# An antibody Fv against V-type ATP synthase subunit F

The starting design is an antibody Fv whose two chains, VH and VL, rest their loops on a patch of helices and loops in bacterial V-type ATP synthase subunit F. All structures and binding effects described here are computed, not measured.

Target sequence: MKIFCISDNIDTNIGLRLAGVDGIVVHEREEVLKAIEEARKDKELGILIITRKLAQLVPEVIDELKLSASLPLVVEIPDRHLKKDEDNDYITRYVRDSIGIKV

Starting design: VH: EVQLVQSGAEVKKPGESLKISCKGSGYTFTSHAIGWVRQMPGKGLEWMGIIYVREDYKRYSPSFQGQVTISADKSITTAYLQWSSLKASDTAMYYCARAEDGRNYDYWGQGTLVTVSS VL: DIVMTQTPLSSPVTLGQPASISCRSSQSLTYSGGNTFLSWLQQRPGQPPRLLIYDGSNRFSGVPDRFSGSGAGTDFTLKISRVEAEDVGVYYCMQTLLSPRTFGGGTKVEIK

Here is the predicted structure of the unmutated complex.
Amino acid sequence: MKIFCISDNIDTNIGLRLAGVDGIVVHEREEVLKAIEEARKDKELGILIITRKLAQLVPEVIDELKLSASLPLVVEIPDRHLKKDEDNDYITRYVRDSIGIKV
Amino acid sequence: EVQLVQSGAEVKKPGESLKISCKGSGYTFTSHAIGWVRQMPGKGLEWMGIIYVREDYKRYSPSFQGQVTISADKSITTAYLQWSSLKASDTAMYYCARAEDGRNYDYWGQGTLVTVSS
Amino acid sequence: DIVMTQTPLSSPVTLGQPASISCRSSQSLTYSGGNTFLSWLQQRPGQPPRLLIYDGSNRFSGVPDRFSGSGAGTDFTLKISRVEAEDVGVYYCMQTLLSPRTFGGGTKVEIK
Repeated sequence: MKIFCISDNIDTNIGLRLAGVDGIVVHEREEVLKAIEEARKDKELGILIITRKLAQLVPEVIDELKLSASLPLVVEIPDRHLKKDEDNDYITRYVRDSIGIKV
Repeated sequence: EVQLVQSGAEVKKPGESLKISCKGSGYTFTSHAIGWVRQMPGKGLEWMGIIYVREDYKRYSPSFQGQVTISADKSITTAYLQWSSLKASDTAMYYCARAEDGRNYDYWGQGTLVTVSS
Repeated sequence: DIVMTQTPLSSPVTLGQPASISCRSSQSLTYSGGNTFLSWLQQRPGQPPRLLIYDGSNRFSGVPDRFSGSGAGTDFTLKISRVEAEDVGVYYCMQTLLSPRTFGGGTKVEIK
């Protein structure tokens, strides 16, 4: 099962890369749209992870993906700015718990 | 309190270099982006570009791409706007502003007046 | 680039009377289930801009409730219910949907 992450911050990207999840860091609506378009071309992609801040920039596309019967499954994750003492493992645990797979 | 304090007014000649600063305080500097806005004398506002400080990620308006450099130094919570060779048409007021989520420009610096004349 | 058109260019108002400022974008700034990508700024004479309204209709902290924002799609309005002397200045709309960010041309509110 292939997983790809689109995030708005480097800490989320690093944390997921350490868990074997590839991803990119983007900030603008047009960049998010392009990243989603590229991800949809990958027929092996099972799960697309996106931070909630970025999902809010493209709600129409996220809704379309969630309503689709085809892969990838879209998983929204929280922003990593919760607490100073939380580490990169927090995001990895969140993803694991949300989708029930070893990441 | 969130504050953005900009460097003082500058009087320059064409061809000179310049680096103006915007120091943020009262918040975690890396948690927000810093945008730069130009206001030519008697004119409206023009968006120049933005830096997402944590990622050191920059976007420029096409009108300013290659004309200025935006940067930041996290260790002293300061963003910069820099010219390698000023032109008389660069005479303007320059503002920095903090951008929540890259969008909501909630706090603004006091402005830096740059005057370029021969 | 998204073109932002403001009207009027100048709005002279009697103290205590309402003012209304219009902003039109060259493409929609609203999406179902999402944000409204429009802000309103005030620039008093000799001062930097300050945020009044974000996401189309939300007043920023410390902004008096006589300021309100409304609109959807490509048409947005800033209203001042009772203009006070301190409201003199230039008001700008700004779209935050796409890069580059773009501003309206400004509306000068002044006391007649």

Numbering is sequential along each chain. Binder residues carry a VH or VL label, and unlabelled residues belong to the target.

In CDR-H2, VH Tyr52, VH Glu55 and VH Tyr57 surround the target's His27, while VH Arg54 lies against Ile10 and His81. VH Arg59 forms salt bridges with Glu30 and Glu31, as VL Arg101 does with Glu28 and VH Asp101 with Lys53. VL Tyr31, VL Leu97 and VL Leu98 gather around Arg29, and VL Phe37 rests on Leu57.

## The loops facing His27 and Leu57

Trial 1 makes VH G102Q in CDR-H3, where the glycine has no lasting contact with the target. The change is predicted to make a tighter binder than the start, and it is kept. The glutamine brushes Asp8, His27 and Leu54, while VH Asp101 loses its packing and salt bridge with Lys53. A polar side chain may fill empty space here, though such light contacts hardly explain the gain.

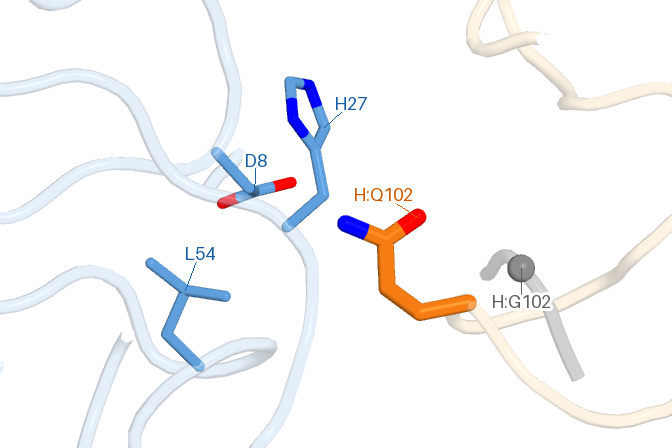
VH G102Q beside target Asp8, His27 and Leu54, with the old residue gray, the new one orange and the target's residues blue. In every panel, a dashed line is a polar contact in that particular model; some don't hold up in repeat predictions, and the text doesn't count them.

Trial 2 combines VH Y52R/E55Q with VL L97R. The tyrosine lies against His27 and Glu28 and hydrogen-bonds to the latter, the glutamate hydrogen-bonds to His27 and the Ile10 backbone, and the leucine touches Arg29. Following these changes, predicted binding is far weaker than for the best design so far, so they are dropped. The variant cannot be placed reliably on the target. Losing the aromatic ring, or bringing positive charge near Arg29, could be responsible.

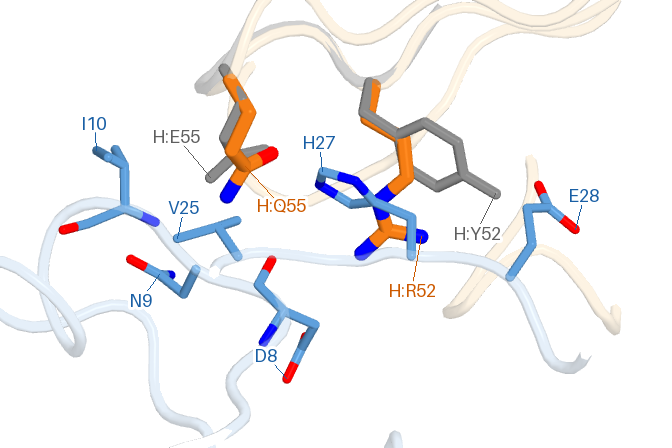
VH Y52R/E55Q laid onto the earlier pose, with target Asp8, Asn9, Ile10, Val25, His27 and Glu28.

Trial 3 makes VL F37V in CDR-L1, replacing the ring that rests on Leu57. The computed verdict on binding is much worse, and the phenylalanine stays. No dependable pose emerges, but this single change points clearly to the position: valine, although hydrophobic, is probably too short to cover Leu57 or support the surrounding loops.

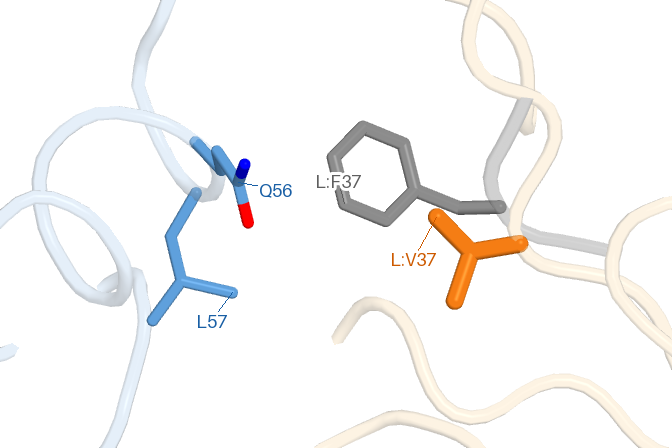
VL F37V with target Gln56 and Leu57.

Trial 4 joins VH E55L to VL L98K/S99Y. The glutamate bonds to Ile10 and His27, whereas in CDR-L3 the leucine only grazes Arg29 and Glu30, and the serine Glu28 and Glu30. Set against the best design so far, this variant has far inferior predicted binding and is discarded. Its placement is uncertain. A leucine side chain cannot make the glutamate's hydrogen bonds, a plausible cost, although the VL changes may contribute.

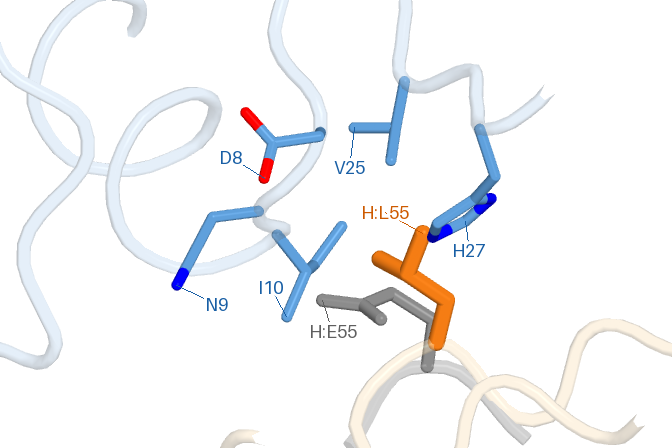
VH E55L laid onto the earlier pose, with target Asp8, Asn9, Ile10, Val25 and His27.

Trial 5 makes VH H32Y/Q102I. The histidine, in CDR-H1, has no regular target contact, and the glutamine skims Asp8, His27 and Leu54. In this binder, the pair sharply reduces predicted binding and is not kept. Without a trustworthy pose, the cause is open: branched, nonpolar isoleucine may suit the surroundings poorly, or the larger tyrosine may disturb neighbouring loops.

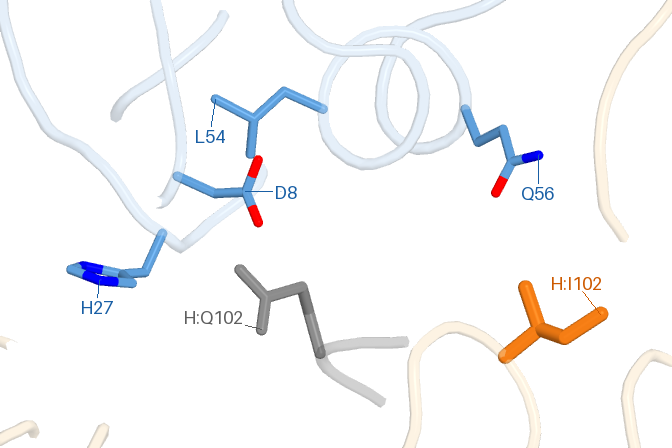
VH Q102I laid onto the earlier pose, with target Asp8, His27, Leu54 and Gln56.

## Around Arg29 and its acidic neighbours

Trial 6 pairs VH Y52Q with VL Y31E. The VH tyrosine contacts His27 and Glu28, and the VL tyrosine lies against Arg29 and Glu60. The pair seems to diminish predicted affinity greatly and is set aside. No clear binding arrangement is found. Glutamine may be a poor substitute for a ring against His27, and the new glutamate may repel Glu60.

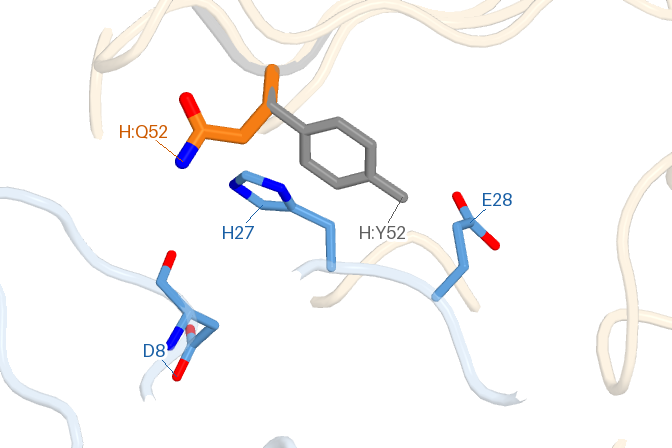
VH Y52Q laid onto the earlier pose, with target Asp8, His27 and Glu28.

Trial 7 makes VL Y31D/R101H, replacing that same VL tyrosine and the arginine paired with Glu28. These changes are expected to make a much looser binder, and neither is retained. The pose is again unresolved. Histidine is shorter than arginine and mostly neutral, so the salt bridge probably disappears, while aspartate puts another acid near Glu60.

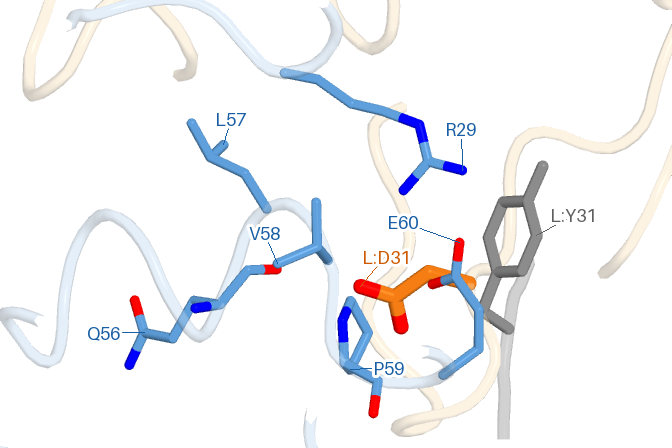
VL Y31D laid onto the earlier pose, with target Arg29, Gln56, Leu57, Val58, Pro59 and Glu60.

Trial 8 makes VL Y31V/L98Q, exchanging the tyrosine on Arg29 and Glu60 and the leucine that grazes Arg29 and Glu30. Following these changes, the binder is predicted to bind more strongly, and both carry forward. The valine settles against Pro59 and Glu60, while the glutamine just reaches Glu30. A compact nonpolar side chain may fit well beside the proline ring, but either change could account for the gain.

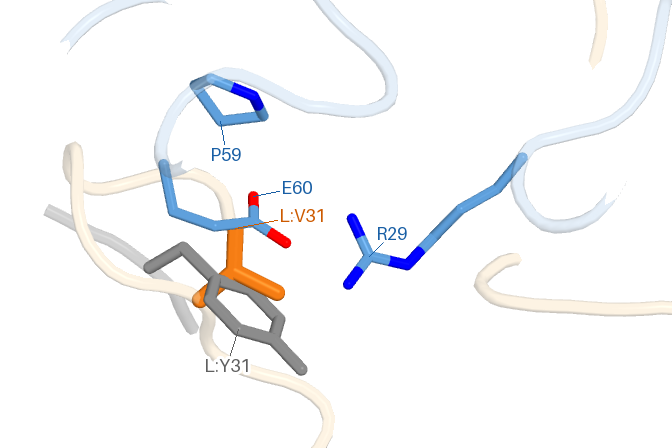
VL Y31V with target Arg29, Pro59 and Glu60.

Trial 9 combines VH R59H with VL L97E. The arginine lies along Glu28 and forms salt bridges with Glu30 and Glu31, and the leucine contacts Arg29. The predicted verdict is much poorer binding, so both original residues remain. A glutamate near Arg29 might look attractive, but no reliable pose is available to show such a pairing. Removing a positive charge and adding a negative one probably suits this acidic stretch badly.

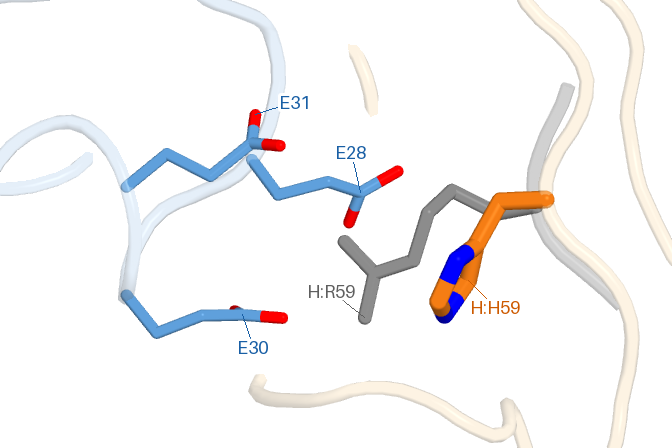
VH R59H laid onto the earlier pose, with target Glu28, Glu30 and Glu31.

## The edges at Glu60 and His81

Trial 10 pairs VH S31D with VL S32R. The VH serine touches His81, and the VL serine Glu60. Compared with the best design so far, the variant shows superior predicted binding and takes its place. The aspartate hydrogen-bonds to His81, and the arginine lies against Glu60 without a modelled salt bridge. The new bond, the positive charge near an acidic surface, or both may help.

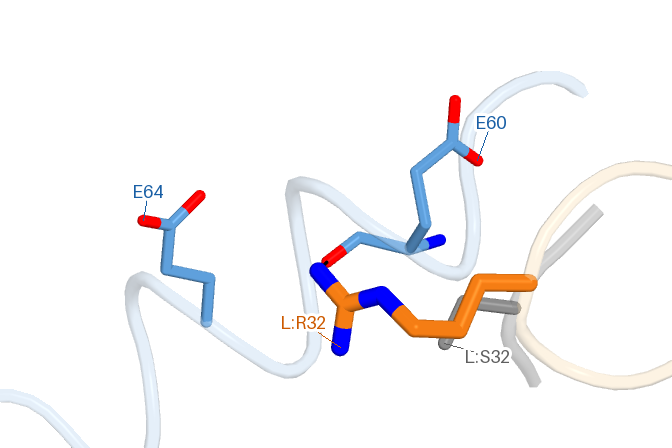
VL S32R with target Glu60 and Glu64.

Trial 11 makes VL V31T/R32S. The valine now sits against Arg29 and Pro59, and the arginine against Glu60. In this binder, the changes reduce predicted binding and are dropped. Threonine contacts Pro59 and Glu60, but serine scarcely reaches Glu60. Elsewhere, VH Gln102 loses the packing and backbone hydrogen bond it has by now formed with Arg29, while VH Arg59 and VL Ser99 gain contacts with Glu28. The result fits a useful role for VL Arg32, though the more polar threonine may share the cost.

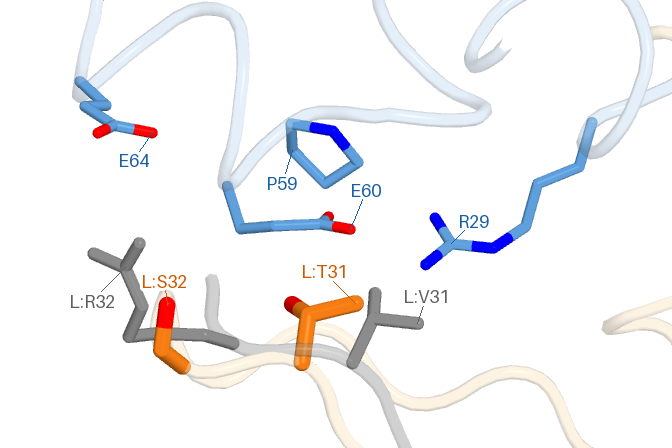
VL V31T/R32S with target Arg29, Pro59, Glu60 and Glu64.

## CDR-L3 and CDR-H3

Trial 12 makes VL R101L alone, replacing the salt-bridge partner of Glu28. The change seems to diminish computed affinity, so the arginine stays. Leucine makes no persistent target contact, and VH Gln102 stops packing against Arg29. VH Arg59 and VL Ser99 pick up contacts with Glu28, and VL Val31 with Glu60, but these apparently cannot replace the charge pair.

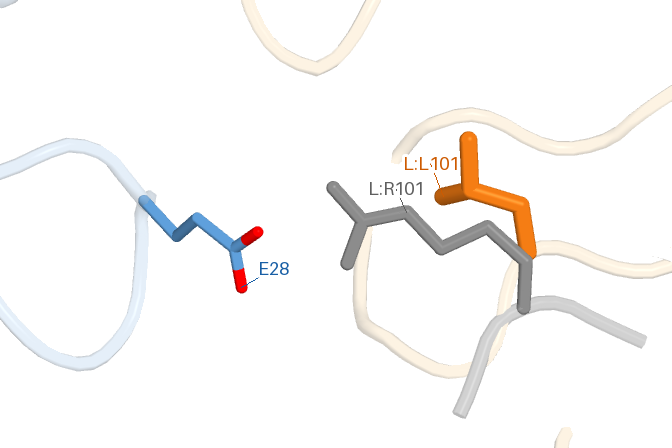
VL R101L with target Glu28.

Trial 13 makes VH R103Q, at an arginine that only brushes Gln56. The change is predicted to make a looser binder and is not kept. The new glutamine rests on Leu57, and VL Ser99 bonds to Glu28. However, neighbouring VH Gln102 trades its packing and backbone hydrogen bond at Arg29 for contact with Lys53. The arginine may therefore act indirectly, by holding CDR-H3 in shape.

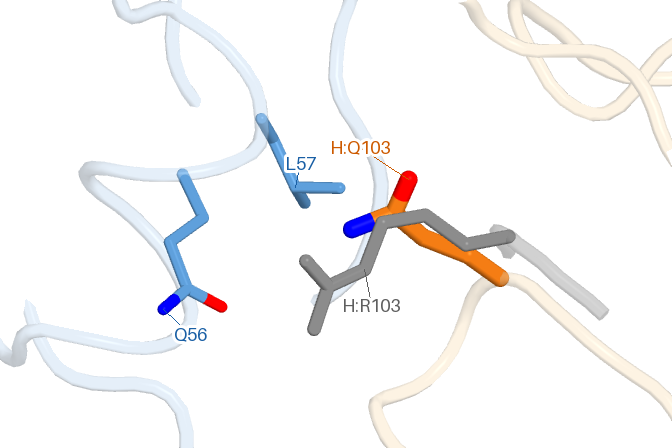
VH R103Q with target Gln56 and Leu57.

## CDR-H2 and CDR-L1

Trial 14 combines VH I50L/Y57I with VL N35Y. The isoleucine grazes Glu28, the tyrosine lies against His27 and Glu31 and hydrogen-bonds to the latter, and the asparagine bonds to the Gln56 backbone. Following these changes, modelled binding is stronger, and all three carry forward.

VL Tyr35 hydrogen-bonds to Gln56 and spreads over Gln56 and Leu57. VH Leu50 only skims Glu28, and VH Ile57 His27. Packing is also lost between VH Tyr52 and Glu28, and from both VH Gln102 and VL Leu97 to Arg29. The new ring may outweigh these losses, but this trial cannot separate the three changes.

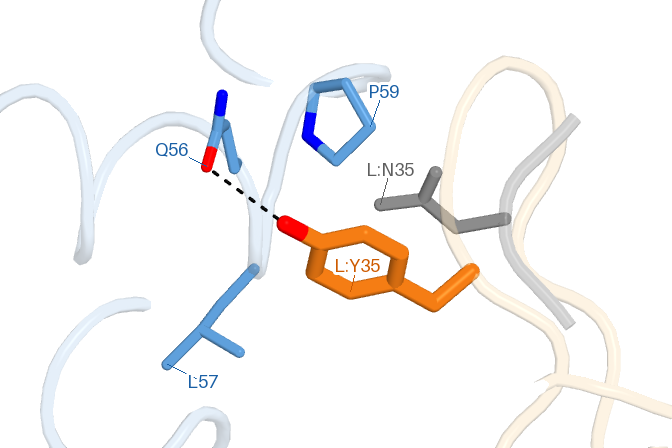
VL N35Y with target Gln56, Leu57 and Pro59.

Trial 15 joins VH R54K to VL Y35F/Q98Y. The arginine lies against Asn9 and Ile10, the tyrosine engages Gln56 and Leu57, and the glutamine lightly touches Glu30. The computed verdict on binding is worse, and none is adopted. Lysine keeps Ile10 and adds a salt bridge to Asp11, while VH Tyr52 regains packing with Glu28. Phenylalanine retains only the packing against Gln56, and VL Tyr98 hardly touches Glu30. The lost hydrogen bond and contacts with Leu57 and Asn9 may cost more than the new salt bridge supplies.

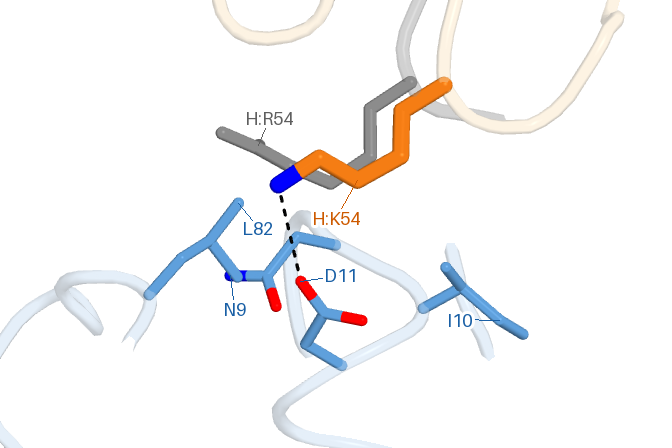
VH R54K with target Asn9, Ile10, Asp11 and Leu82.

Trial 16 pairs VH E55H with VL G33W. The glutamate nestles among Asn9, Ile10 and His27, bonding to His27 and the Ile10 backbone, while the glycine just meets Pro59. Against the best design so far, predicted binding is far inferior, and the variant is discarded. It has no reliable pose. Histidine probably cannot reproduce the carboxylate's bonds, and tryptophan may crowd Pro59 or strain a turn that needs glycine.

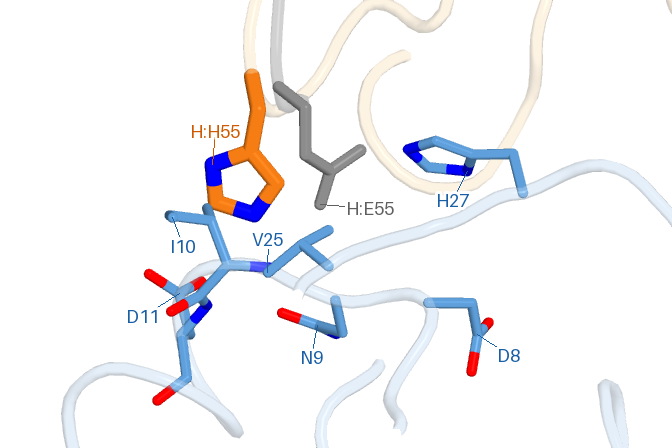
VH E55H laid onto the earlier pose, with target Asp8, Asn9, Ile10, Asp11, Val25 and His27.

Trial 17 makes VL Y35N, returning the tyrosine on Gln56 and Leu57 to the starting asparagine. In this binder, the reversal reduces predicted binding, so tyrosine is retained. Asparagine holds no stable target contact, and VH Gln102 loses its packing against Glu28. This isolates a contribution from VL Tyr35, probably because it offers both a broad ring and a hydroxyl within reach of the helix.

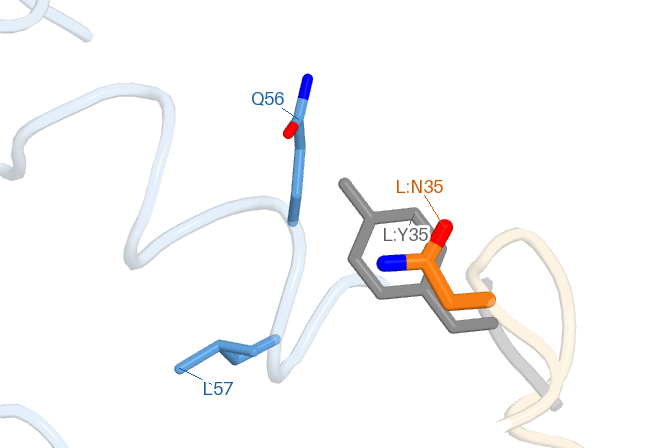
VL Y35N with target Gln56 and Leu57.

## The whole interface

The best design overall is that of trial 14, which is predicted to bind far better than the start and has a confidently modelled interface. It carries VH S31D/I50L/Y57I/G102Q and VL Y31V/S32R/N35Y/L98Q.

Final design: VH: EVQLVQSGAEVKKPGESLKISCKGSGYTFTDHAIGWVRQMPGKGLEWMGLIYVREDIKRYSPSFQGQVTISADKSITTAYLQWSSLKASDTAMYYCARAEDQRNYDYWGQGTLVTVSS VL: DIVMTQTPLSSPVTLGQPASISCRSSQSLTVRGGYTFLSWLQQRPGQPPRLLIYDGSNRFSGVPDRFSGSGAGTDFTLKISRVEAEDVGVYYCMQTLQSPRTFGGGTKVEIK

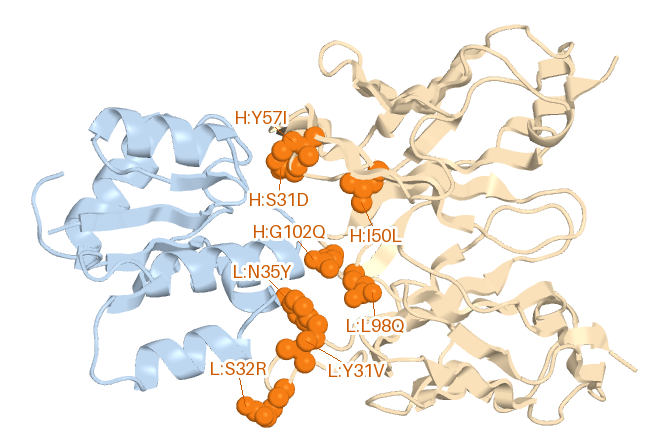
The final complex, with the target pale blue, the binder pale orange and the side chains that differ from the start as orange spheres.

The predictions favor aromatic cover over the target's Gln56 and Leu57, from VL Tyr35 and VL Phe37, and a long positive side chain facing Glu28, from VL Arg101. In CDR-H3 they favor polar VH Gln102, which ends up bonded to the Arg29 backbone, and VH Arg103 despite its slight contact. Single changes support each of these choices. Nearby, VH Asp101 pairs with Lys53 in the final model, though it is never varied.

On the less direct evidence of combined changes, the predictions favor a ring against His27 at VH Tyr52, a hydrogen-bonding carboxylate at VH Glu55, and long basic side chains at VH Arg54, beside Asn9 and Ile10, and VH Arg59, facing Glu31. They also favor compact, nonpolar VL Val31 beside Pro59, with VL Arg32 near Glu60 and VH Asp31 near His81.

The changes to avoid, on these predictions, are shrinking the rings over Leu57, removing positive charge opposite the target's glutamates, and replacing VH Tyr52 or VH Glu55. Acids at VL positions 31 and 97 and bulk at VL Gly33 are also suspect, although each appears only alongside another change.